# Side-chain swaps in a nanobody against a Bacillus cereus EndoU domain-containing protein

Target, an EndoU domain-containing protein from Bacillus cereus: MRRNRLIGFELEIKVLQVCEVNPENGVYRAKVKVGDQVKGAPSTFFPNDWSRTEVLKAIEEAYGNARFQAGSSNAYIGVTSNGMKIRMFLTPNRKIILAFPIYKR

Starting nanobody, numbered sequentially along the chain: QVKLEESGGGLVQAGGSLRLSCAASGSDFGDYIMGWFRQAPGKEREFVADILVYYGTTYYADSVKGRFTIYRDNYKNTVYLQMNSLKPEDTAVYYCNAKDPESFEPYWGQGTQVTVSS

The two are predicted to dock like this:
């Protein structure tokens, strides 16, 4: 089944310009184009040198401890064992439709 | 920076319908969470509905489920709230809201009055 959701590298997001990289963990922010529209604020991505398997593992790990984010309708934050915070947006059936790391520093 | 402009409010009898519009401009629109909050006199602003615009996923407050529908028109950078089966308790100023899903920093419109008479 195809998944049409944003996971830093798998969706119709095109990176236009890398803006910042966290040197400790490789999480980066970049100016992006979503479909045909340039986004006004940078988006945050998992480290560029991570494999698809590493990204999915991190998301699954964070999902296992994810807590609802107050003030949202469907946002959750979870944490990997290495301390990476990941924000996820879920459907009512708890399917992940969008996930990205939270940029620190 | 996103600028939000609401329209479509007014006076309507109970059981009637209105459609609110929120036009966004000034930047990209596609990955924002957009939605509607409302505030009745003397009460706190409360969530009504939102949509994760690029993905089309919608959420509703329990008090409006089945009566209100939020949807988008990507060609016009506009989000709509179709309000059916209106009740006097729906009377409020309705505010369009947009949030970047990463910062959650909210942008607000100036609001549009909806008044439902019995």

All structures and binding outcomes here were computational predictions, and none came from an assay.

## 1. Ile33Glu

Set against the starting design, the Ile33Glu variant was predicted to bind worse. Ile33 in CDR1 had rested against the target's Phe89, and with Glu the model could not place the binder reliably. A charge beside that aromatic ring was probably unfavorable.

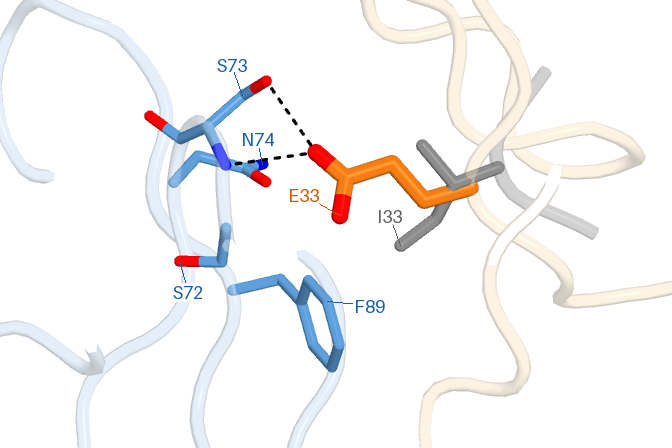
Ile33Glu near target Phe89 and Ser73, with the old side chain gray, the new one orange and target residues blue. In every panel, a dashed line is a polar contact in that particular model; the discussion ignores those that don't recur across predictions.

## 2. Asp31Asn

Asp31Asn was predicted to be neutral for binding. This CDR1 position still touched the target's Lys39 but lost its salt bridge to it. The binder's Glu102 paired with that lysine instead, which may have compensated.

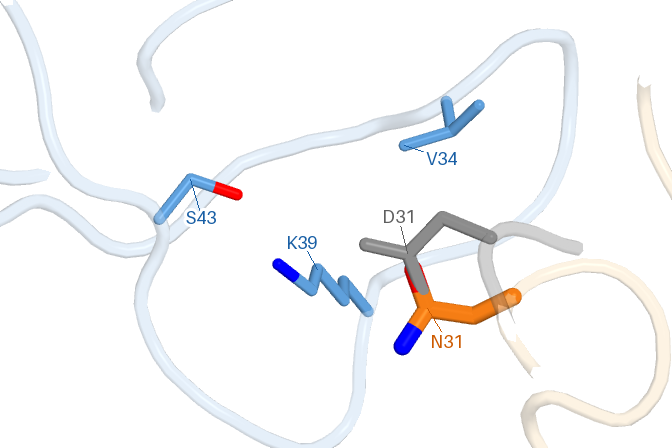
Asp31Asn with target Val34, Lys39 and Ser43.

## 3. Pro101Leu

The Pro101Leu variant bound about as tightly as the running best in the model. Leu kept this CDR3 position's backbone hydrogen bond to target Arg87 and its contact with target Phe89, but reached nothing new. The binder's Ser27 lost a hydrogen bond to target Gly40, and its Asp100 lost a salt bridge to target Lys39.

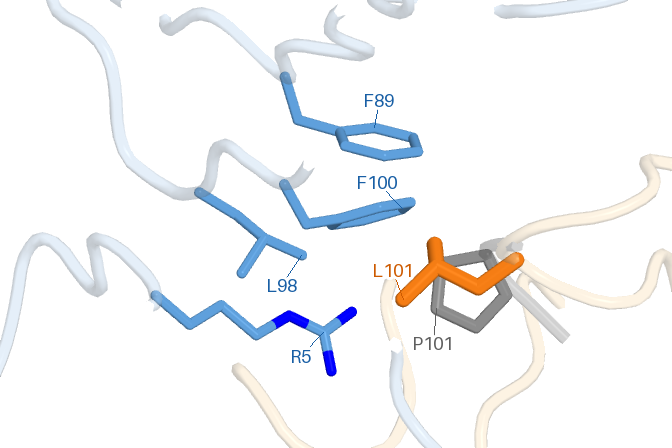
Pro101Leu with target Phe89, Leu98 and Phe100.

## 4. Pro101Ile

Predicted binding of the Pro101Ile variant was superior, making it the running best. Ile kept the contacts with target Arg87 and Phe89 and also reached target Phe100. The binder shifted, losing the same polar contacts as with Leu, and its Leu52 left target Ile97. Since Leu had not helped, Ile's branching near the backbone probably suited these aromatic rings better.

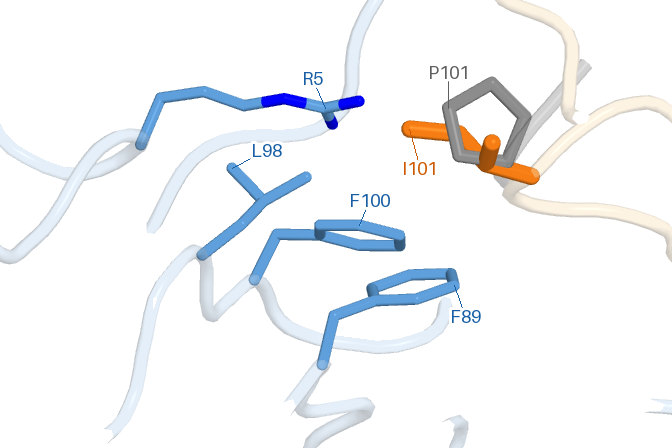
Pro101Ile with target Phe89, Leu98 and Phe100.

## 5. Glu102Trp

Applied to the new running best, Glu102Trp was predicted to be detrimental. Glu102 in CDR3 had formed salt bridges with target Arg5 and Arg29 and hydrogen bonds with target Thr44. Trp gave these up, added contact with target Leu6 and shifted the pose. Its bulk apparently could not replace a carboxylate in this positively charged spot.

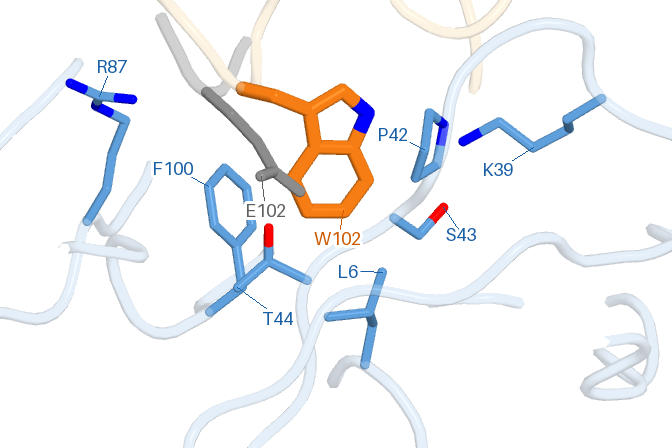
Glu102Trp with target Leu6, Thr44, Arg87 and Phe100.

## 6. Phe104Trp

The modelled Phe104Trp complex was about as tight as that of the running best. Both rings at this CDR3 position lay against target Gln69, Ser72, Ala75 and Arg87, and Trp also reached target Phe89. There seemed to be room for a larger aromatic, but no reward for it.

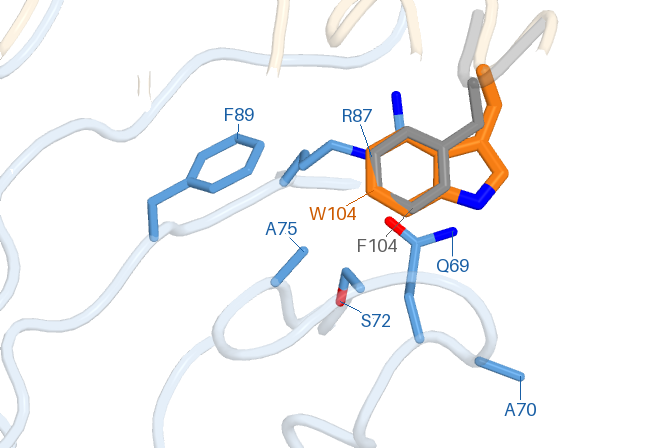
Phe104Trp with target Gln69, Ser72, Ala75, Arg87 and Phe89.

## 7. Asp100Leu

The Asp100Leu variant was indistinguishable from the running best in predicted binding. Having already lost its salt bridge, Asp100 in CDR3 only grazed target Ala41, and Leu made no lasting contact. The position appeared to contribute little in this pose.

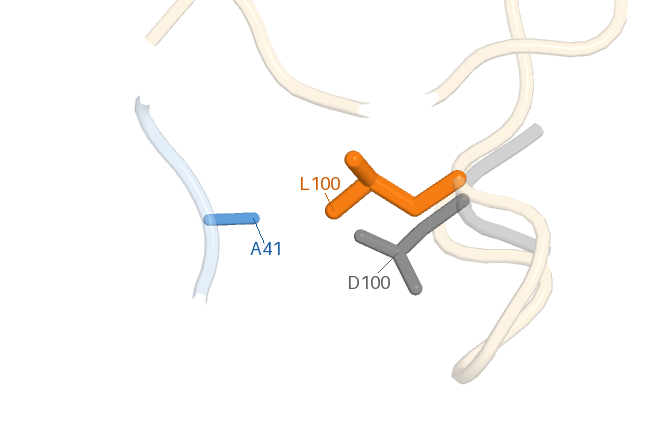
Asp100Leu near target Ala41.

## 8. Leu52Ala

Leu52Ala was predicted to weaken binding. Leu52 in CDR2 had leaned on target Phe89, whereas Ala had no consistent contact with the target. A methyl group was probably too short to cover the ring.

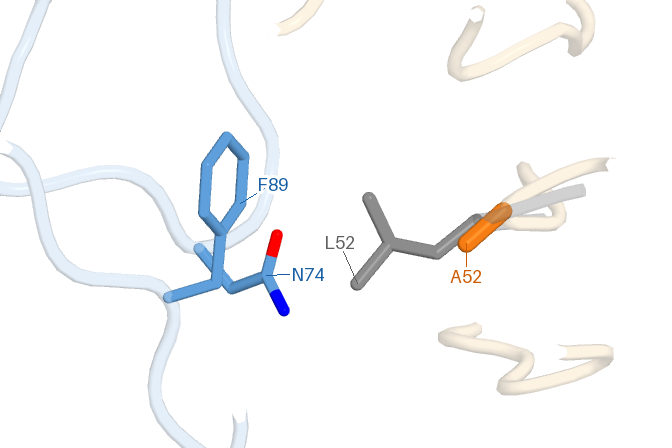
Leu52Ala with target Asn74 and Phe89.

## 9. Ile33Ser

The Ile33Ser variant was computed to bind as tightly as the running best. Ser lost the contact with target Phe89, so that contact looked dispensable here. This suggested that Glu's trouble had been its charge or length, although Glu was tested before Pro101Ile was in place.

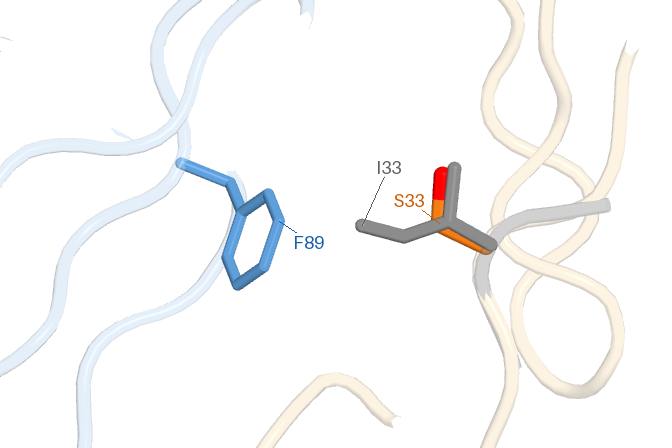
Ile33Ser near target Phe89.

## 10. Ile33Thr

Compared with the running best, the Ile33Thr variant showed no clear change in predicted binding. Thr, branched like Ile but smaller and polar, just brushed target Phe89. Again a small, uncharged side chain was tolerated.

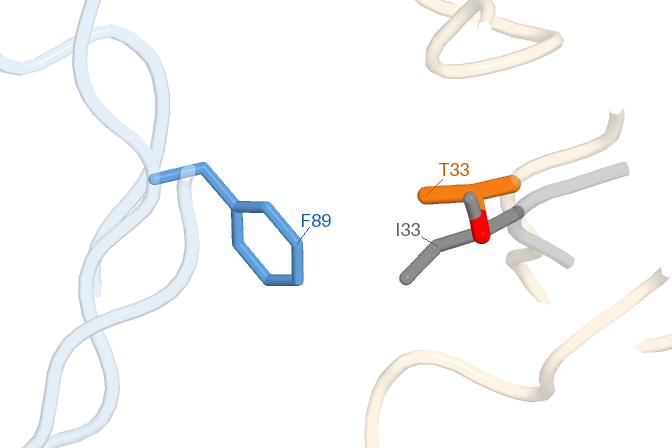
Ile33Thr near target Phe89.

## 11. Tyr59Glu

Tyr59Glu came out neutral for predicted binding. At this CDR2 position, Glu kept Tyr's contacts with target Ser73 and Asn74, including the hydrogen bond to Asn74. It lost a hydrogen bond to the backbone of target Leu90 but touched target Pro92. The aromatic ring did not seem essential.

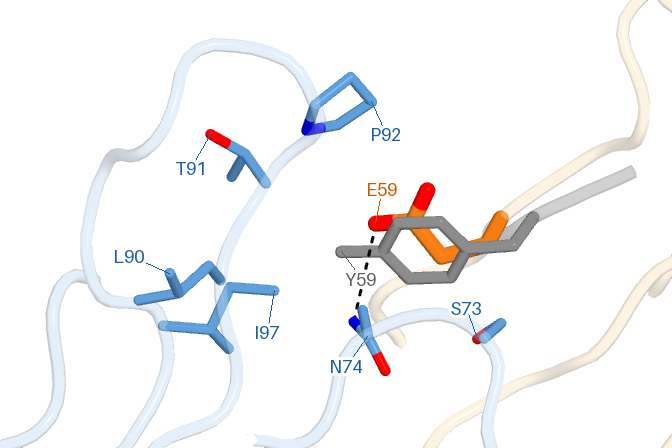
Tyr59Glu with target Ser73, Asn74, Leu90 and Pro92.

## 12. Ile33Val

The Ile33Val complex matched the running best in predicted strength. Val, one carbon shorter than Ile, still reached target Phe89. Keeping that contact gave no evident advantage over Ser or Thr.

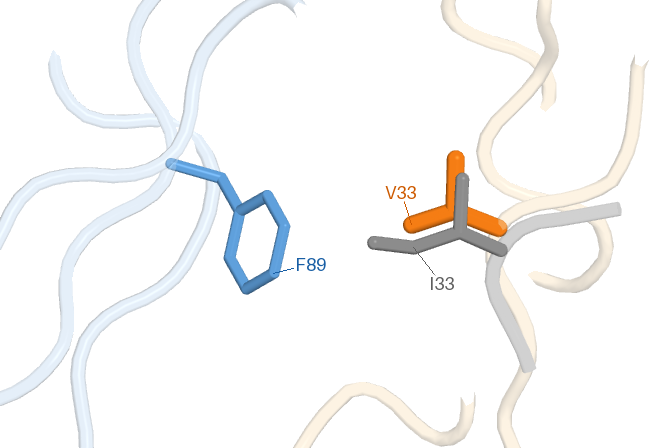
Ile33Val with target Phe89.

## 13. Lys99Arg

Set against the running best, the Lys99Arg variant was predicted to bind better, and the swap was carried forward. Both side chains at this CDR3 position hydrogen-bonded to the backbone of target Gly71, and the only change elsewhere was that the binder's Phe104 left target Ser72. The contacts did not explain the gain, though Arg's guanidinium may have offered better bonding geometry.

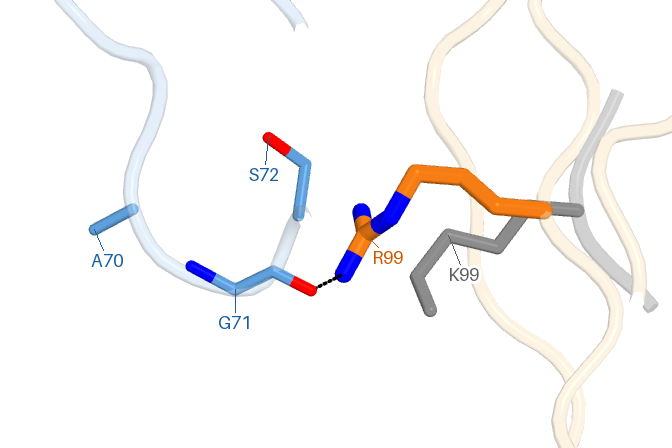
Lys99Arg with target Ala70, Gly71 and Ser72.

## 14. Asp28Glu

On the binder now carrying Ile101 and Arg99, Asp28Glu was predicted to be neutral. The longer side chain turned a glancing CDR1 contact with target Gly40 into a steadier one. Glycine offers little surface to bury, which may be why this made no difference.

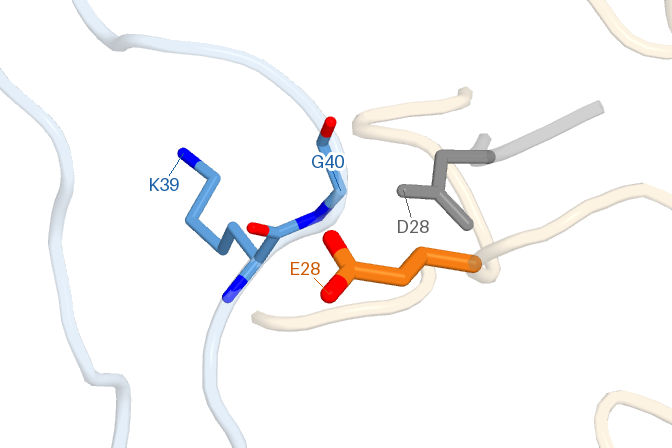
Asp28Glu with target Lys39 and Gly40.

## 15. Gly30Leu

The Gly30Leu variant was modelled as binding less tightly than the running best. Gly30 in CDR1 had skimmed target Ala41, while Leu met target Val34. Other contacts formed too, although the binder's Tyr54 left target Lys39. The contacts gave no clear reason for the decline, but the loop may have needed glycine's small size or backbone freedom.

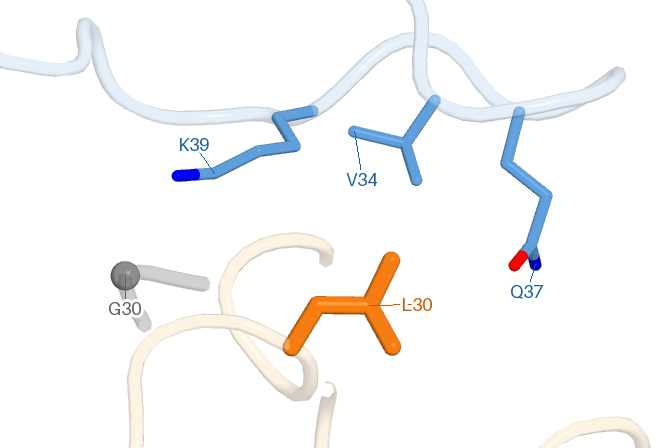
Gly30Leu with target Val34, Gln37 and Lys39, the old binder laid onto the new pose.

## 16. Arg99Phe

Predicted binding of the Arg99Phe variant was far inferior to that of the running best. Phe lay against target Gly71 and Ser72 but could not donate the hydrogen bond to the Gly71 backbone that Lys and Arg had supplied. The binder's Leu52 also lost target Phe89. This target loop seemed to favor a long, positively charged donor over a ring.

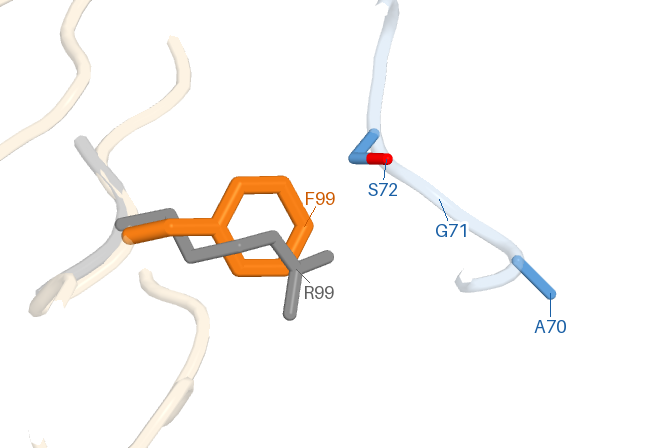
Arg99Phe with target Ala70, Gly71 and Ser72.

## 17. Phe104Ile

Phe104Ile was predicted to be strongly detrimental. Ile still touched target Gln69, Ala75 and Arg87 and added Ser72, but the pose shifted. The binder's Phe47 and Asp50 lost target Ser73, and its Leu52 lost target Phe89. Since Trp had been tolerated, a flat aromatic face probably mattered here, perhaps for stacking against Arg87.

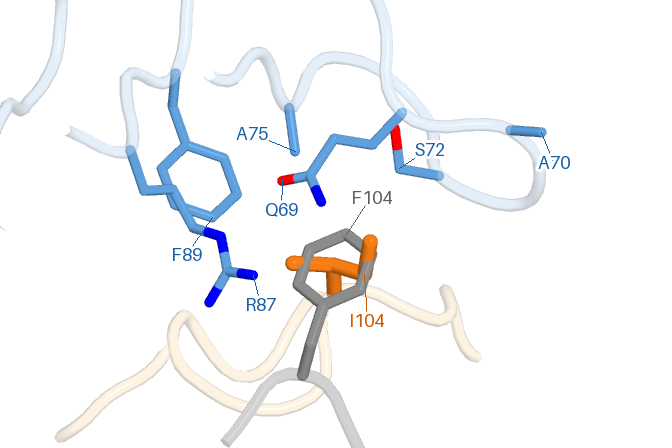
Phe104Ile with target Gln69, Ser72, Ala75 and Arg87.

## 18. Tyr59Leu

The Tyr59Leu variant was computed to bind more tightly than the running best, and replaced it. In this background Tyr59 touched target Ser73, Asn74 and Pro92 without its earlier hydrogen bonds. Leu touched the same residues, and the binder's Tyr55 gained contact with target Lys39. A compact nonpolar side chain may have fitted this loop surface better than Tyr or Glu, though the contacts alone did not show why.

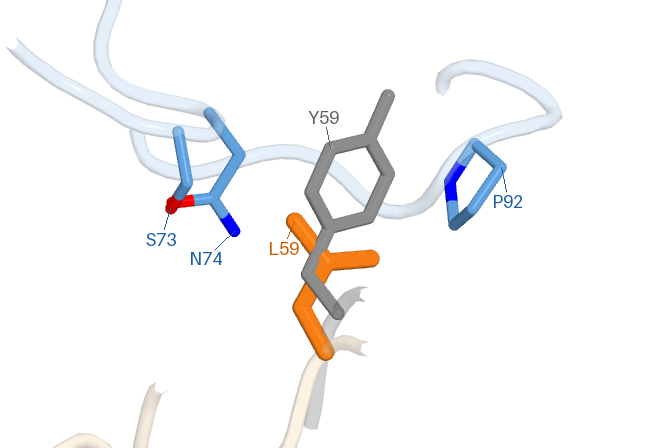
Tyr59Leu with target Ser73, Asn74 and Pro92.

## The best design and what the predictions favored

The best design combined Pro101Ile, Lys99Arg and Tyr59Leu. It was predicted to bind far better than the start, with a confidently modelled interface.

Final sequence: QVKLEESGGGLVQAGGSLRLSCAASGSDFGDYIMGWFRQAPGKEREFVADILVYYGTTLYADSVKGRFTIYRDNYKNTVYLQMNSLKPEDTAVYYCNARDIESFEPYWGQGTQVTVSS

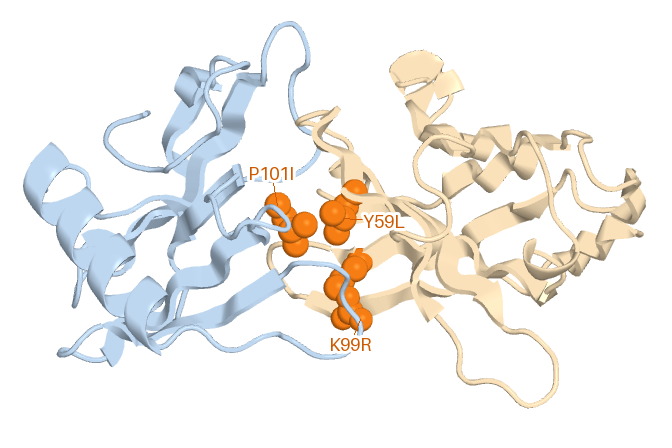
The whole final complex, with the target pale blue, the binder pale orange and the side chains changed by Pro101Ile, Lys99Arg and Tyr59Leu as orange spheres.

The predictions favored nonpolar cover for the target's aromatic strand residues, with the binder's Leu52 on Phe89 and its Ile101 across Phe89 and Phe100. Elsewhere in CDR3, they favored Glu102 facing target Arg5, Arg29 and Thr44, Arg99 bonding to the target Gly71 backbone, and Phe or Trp at 104 beside target Arg87. Leu did best at binder position 59, against target Ser73, Asn74 and Pro92. The binder's Phe47, Asp50, Tyr54, Tyr55, Thr57 and Asn74 also contacted the target but were never varied.

Binder positions 28, 31 and 100 tolerated the swaps tried, and 33 accepted small, uncharged side chains. The predictions argued against putting Glu at 33, adding bulk at Gly30, shortening Leu52, replacing the charges at 99 or 102 with aromatic rings, and removing the ring at 104.